# A helical minibinder against an ABM domain-containing protein

The starting design was a 75-residue minibinder that laid its second and third helices against the target, an ABM domain-containing protein.

Target sequence: MTTGTTTTVELTRFKVPADRADELLQARPAMIADFRADREGFLDAQLIRVDDETWLDVVWWRSSEDFAASREKGANLPGIKAFFAPIAELVSAEEGVTSDHIPGREISPPPVR

Starting binder: MTFREILEQKLEEIYDGYLSGRLTARDVRRAVFRAGMDFMDAVEDAGGSDEEDAEAARLAYRAMYDALDFLKANQ

Every structure and binding effect described here was computed, not measured.

On binder helix 2, R26, R29 and R30 formed salt bridges with target E89, while D41 and E44 paired with target K81. Between these charged groups, binder F33 rested against target F84, I87 and L90. Helix 3 ran from the target loop around N76 to the strand carrying L90 and S92. Each mutant was compared with the parent, meaning the best design up to that point.

## The edges of the site

Changing R to E at position 58, on binder helix 3, was predicted to be unfavorable for binding. Both side chains lay against target E72, but glutamate brought two negative charges together, so repulsion was the likely cost. R58 stayed.

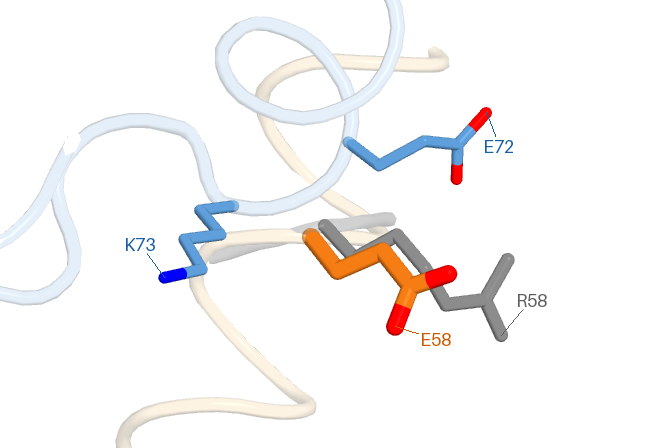
R to E at position 58 beside target E72 and K73, with the old side chain gray, the new one orange and target residues blue. Here and below, any dashes link polar atoms that lie close in one sampled model; only those that persist from model to model count as bonds in the text.

With M changed to S at position 40, binding was expected to be comparable. This helix 2 residue gave up its contact with target A75 and formed a hydrogen bond to target K81, perhaps an even trade. The parent kept M40.

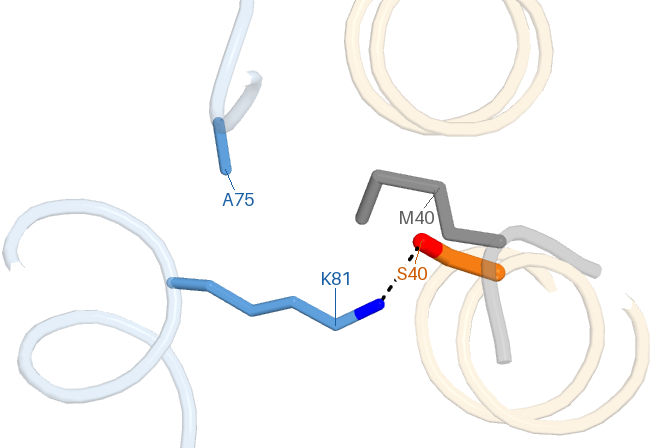
M to S at position 40, with target A75 and K81.

## Along the target strand at E89 and L90

A mutant combining R to D at position 29 with F to Y at position 33 was predicted to bind far more weakly than the parent. Binder R29 had paired with target E89 and touched V91, while F33 had occupied the neighboring hydrophobic patch. The mutant could not be placed reliably on the target and was dropped. Charge repulsion or a buried hydroxyl could have hurt, but neither change was tested alone.

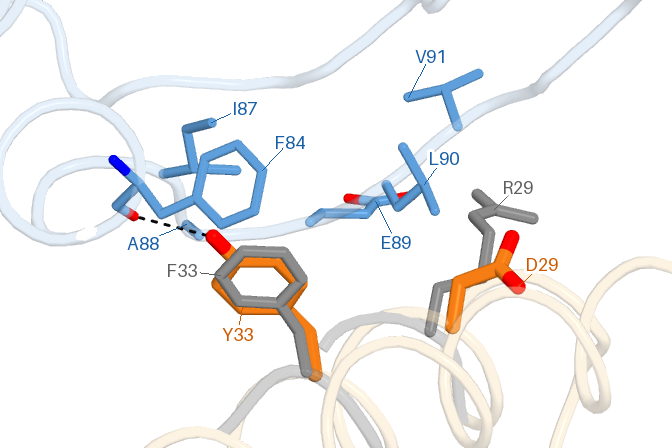
R to D at position 29 and F to Y at position 33, with target F84, I87, A88, E89, L90 and V91.

Bearing L to I at position 68, the binder had about the same predicted affinity. Leucine on helix 3 had reached target L90 and S92, whereas isoleucine reached only L90. The hydrophobic contact apparently sufficed, and L68 was retained.

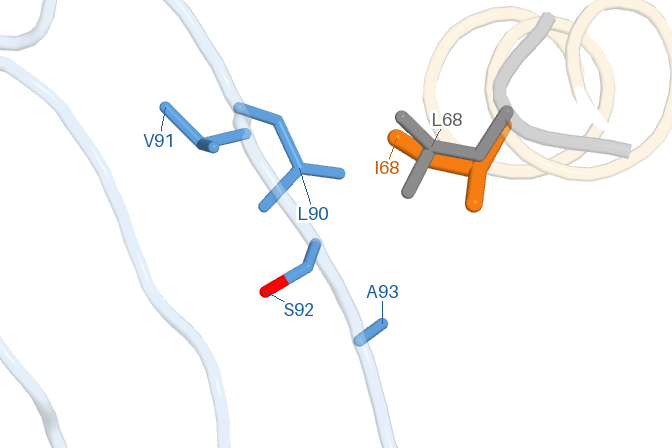
L to I at position 68, with target L90, V91, S92 and A93.

Changing R to E at position 26 was computed to favor binding, and this mutant became the parent. The change replaced a salt bridge from helix 2 to target E89 with two neighboring negative charges. That would ordinarily be a penalty, so the contacts did not explain the gain.

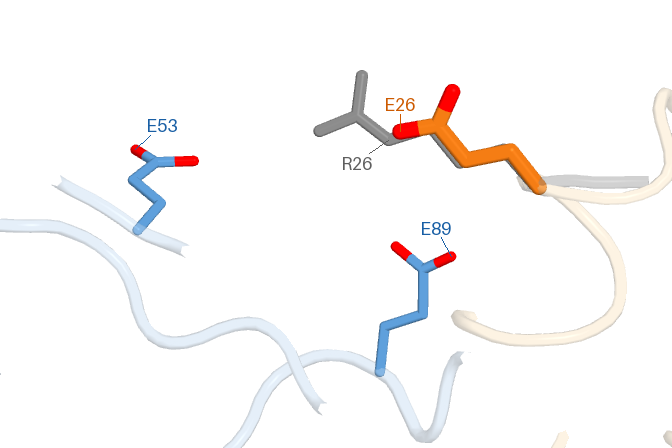
R to E at position 26, with target E53 and E89.

When R was changed to E at position 29, the expected binding was far poorer, and R29 stayed. Arginine had offered a positive charge to target E89 and a long aliphatic stem to V91. Glutamate probably repelled E89, although the modelled complex was too uncertain to show its contacts.

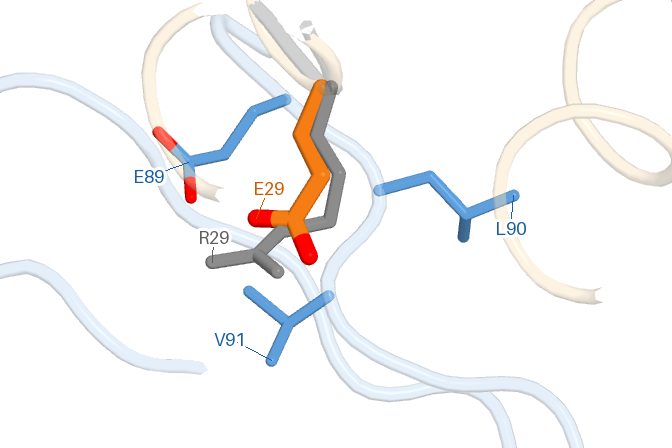
R to E at position 29, with target E89, L90 and V91.

Relative to the parent, Y to T at position 65 together with L to Y at position 68 gave much weaker predicted binding. Binder Y65 had spanned target R71, L90 and A93, but the small threonine only grazed L90. The new Y68 touched target V91 and S92 while leaving L90, and binder F33 lost L90 too. Uncovering that leucine plausibly contributed, though the two changes could not be separated. Neither was kept.

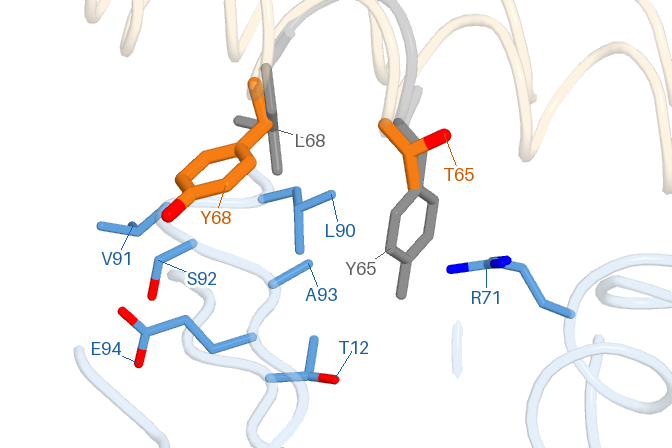
Y to T at position 65 and L to Y at position 68, with target T12, R71, L90, V91, S92, A93 and E94.

Carrying E to N at position 26, the binder was predicted to hold the target much less strongly. Asparagine removed the negative charge near target E89 and made only a glancing contact with it. Nothing in these contacts accounted for so large a loss. E26 remained.

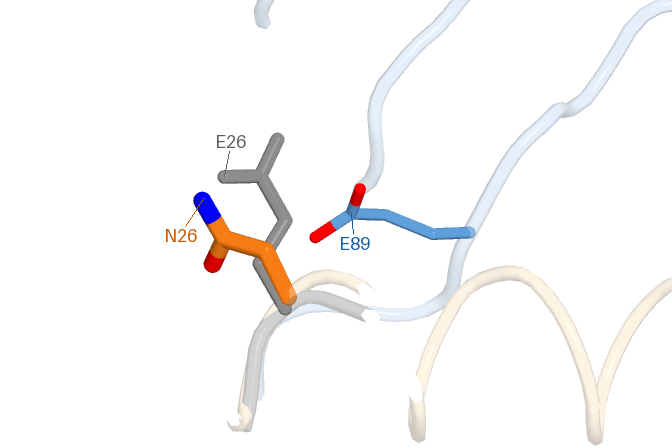
E to N at position 26, with target E89.

## Helix 3 outside the contact surface

Changing D to Q at position 53 was favorable for predicted binding, and Q53 joined E26 in the parent. Neither side chain made lasting contact with the target. An effect on the helix or on overall charge was possible, but the interface offered no direct explanation.

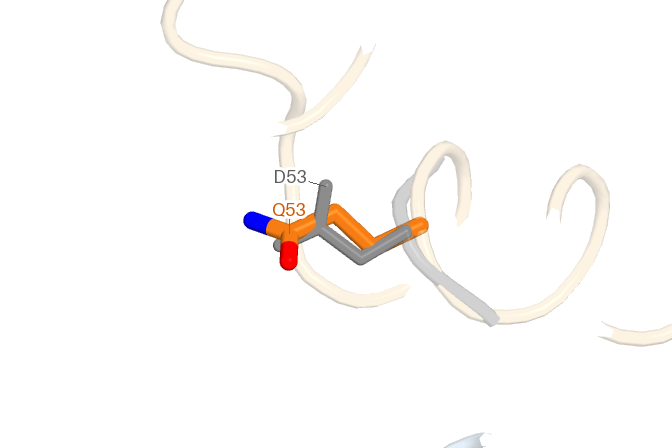
D to Q at binder position 53, with no target residue near enough to draw.

## The F84 patch and the adjoining loop

With F changed to M at position 33, binding was expected to be poorer. In this parent, the ring touched target F84 and the whole stretch from I87 to L90. Methionine kept that stretch but lost F84, and binder M40 and D41 lost their respective contacts with target A75 and K81. A flexible chain may have seated helix 2 less firmly than a broad ring. F33 stayed.

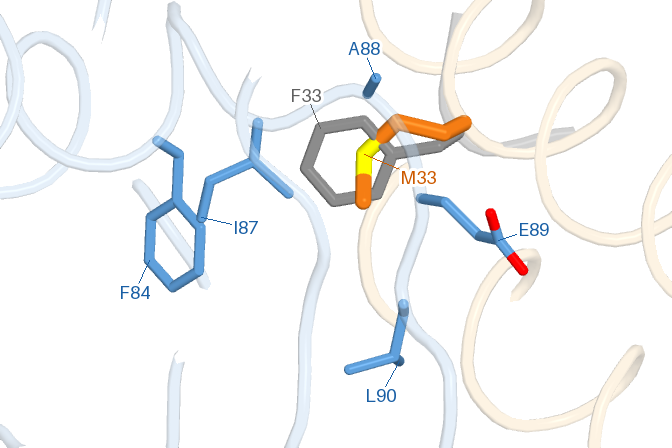
F to M at position 33, with target F84, I87, A88, E89 and L90.

Against the parent, A to G at position 57 combined with Y to V at position 61 gave stronger predicted binding, and both were carried forward. Binder A57 had touched target A75 and N76, whereas G57 made a hydrogen bond from its own backbone to that of A75. At position 61, valine gave up target R71, kept G74 and F84, and added A75.

New contacts also formed between binder M37 and target A85, binder M40 and target K81, and binder A54 and target N76. Glycine and valine are not especially good helix formers, but their smaller size may have let the binder settle closer to the loop. The gain could be assigned only to the pair.

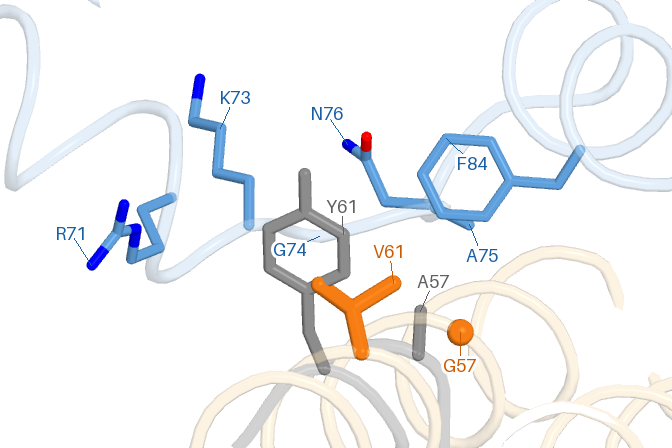
A to G at position 57 and Y to V at position 61, with target R71, K73, G74, A75, N76 and F84.

Bearing F to W at position 33, the binder was modelled to bind with essentially unchanged strength. Tryptophan kept all the phenylalanine's partners and added a hydrogen bond to the backbone of target I87. Elsewhere, binder L68 gained target A93, but binder R58 lost target K73 and binder M64 lost target F84. These gains and losses may have cancelled, and F33 was retained.

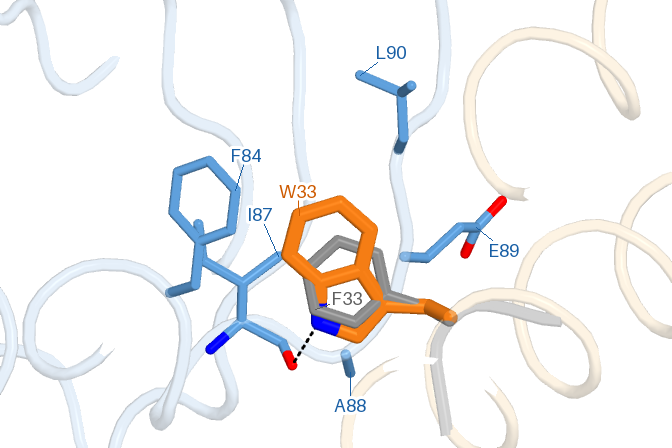
F to W at position 33, with target F84, I87, A88, E89 and L90.

## The charged cluster around E89

Changing R to V at position 30 was predicted to be neutral for binding. Valine still touched target E89 but could not form the salt bridge. That bridge seemed dispensable, perhaps because binder R29 already paired with the same glutamate. The parent kept R30.

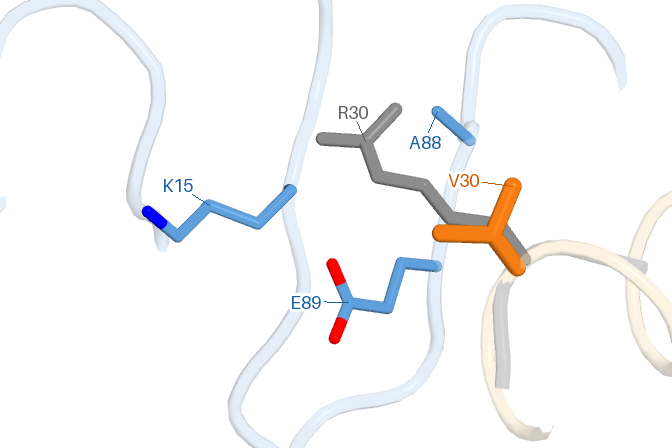
R to V at position 30, with target K15, A88 and E89.

When E was changed back to R at position 26, the expected binding was comparable, so E26 stayed. The salt bridge to target E89 returned, while binder R58 lost contact with target K73. Glutamate's earlier advantage did not show in this parent, suggesting that it depended on the rest of the sequence.

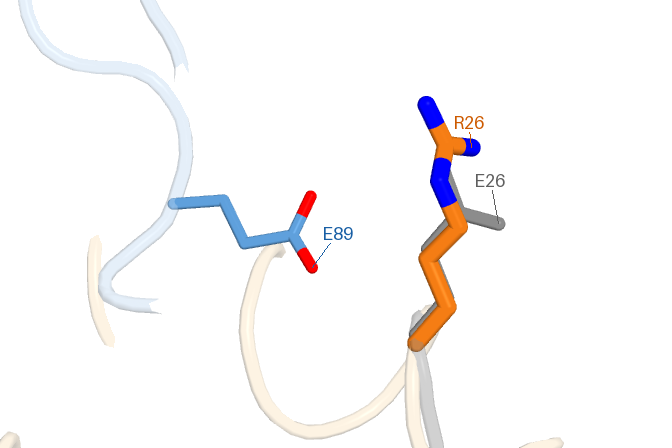
E to R at position 26, with target E89.

Compared with the parent, R to H at position 29 gave weaker predicted binding. Histidine touched target E89 and hydrogen-bonded to the L90 backbone, but lost the salt bridge and the contact with V91. Binder R62 also lost its bridge to target E72. New contacts from binder R30, M37 and L68 to target A88, K81 and A93, respectively, apparently did not compensate. As with the acidic replacements, the result suggested a need for arginine's reach and charge, and R29 remained.

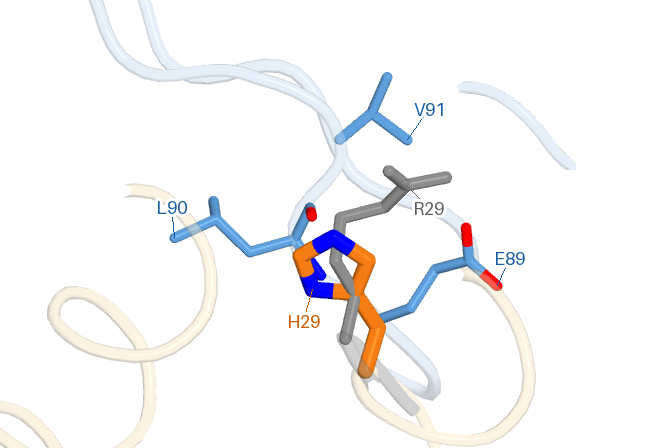
R to H at position 29, with target E89, L90 and V91.

## The surface between R71 and A93

Carrying Y to F at position 65, the binder was predicted to bind about as strongly as the parent. Both rings lay against target R71, L90 and A93, suggesting that the ring mattered more than the hydroxyl. Y65 was kept.

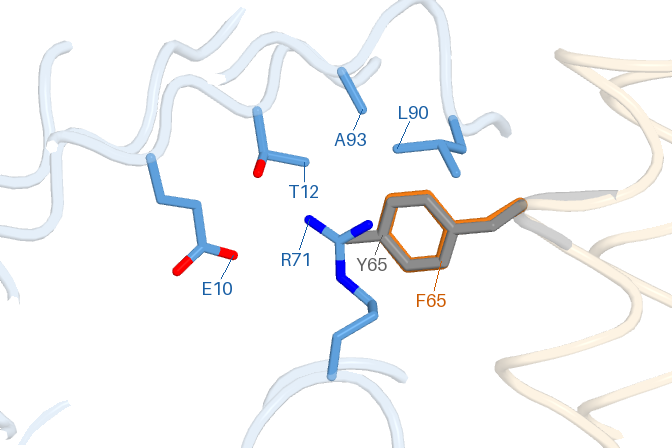
Y to F at position 65, with target E10, T12, R71, L90 and A93.

## The interface as a whole

The best design carried R to E at position 26, D to Q at position 53, A to G at position 57 and Y to V at position 61. It was predicted to bind far better than the start, and its interface was modelled with confidence.

Best design: MTFREILEQKLEEIYDGYLSGRLTAEDVRRAVFRAGMDFMDAVEDAGGSDEEQAEAGRLAVRAMYDALDFLKANQ

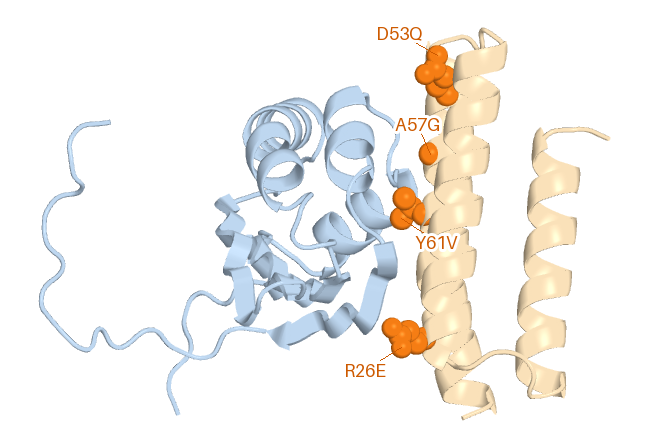
The whole final complex, with the target pale blue, the binder pale orange and side chains that differ from the start as orange spheres.

The predictions favored a binder with arginine at position 29 to meet target E89 and V91, and phenylalanine or tryptophan at position 33 to span the patch from target F84 to L90. On helix 3, they favored covering target L90 with an aromatic ring at position 65 and leucine or isoleucine at position 68. They also preferred the small G57 and V61, as a pair, against the loop at target A75.

Binder positions 30 and 40 tolerated the replacements tried. The preference for glutamine at position 53, and for either charged residue over asparagine at position 26, had no explanation in the contacts. The predictions argued against acidic residues at positions 29 and 58, histidine at position 29, methionine at position 33, and the combination of T65 with Y68.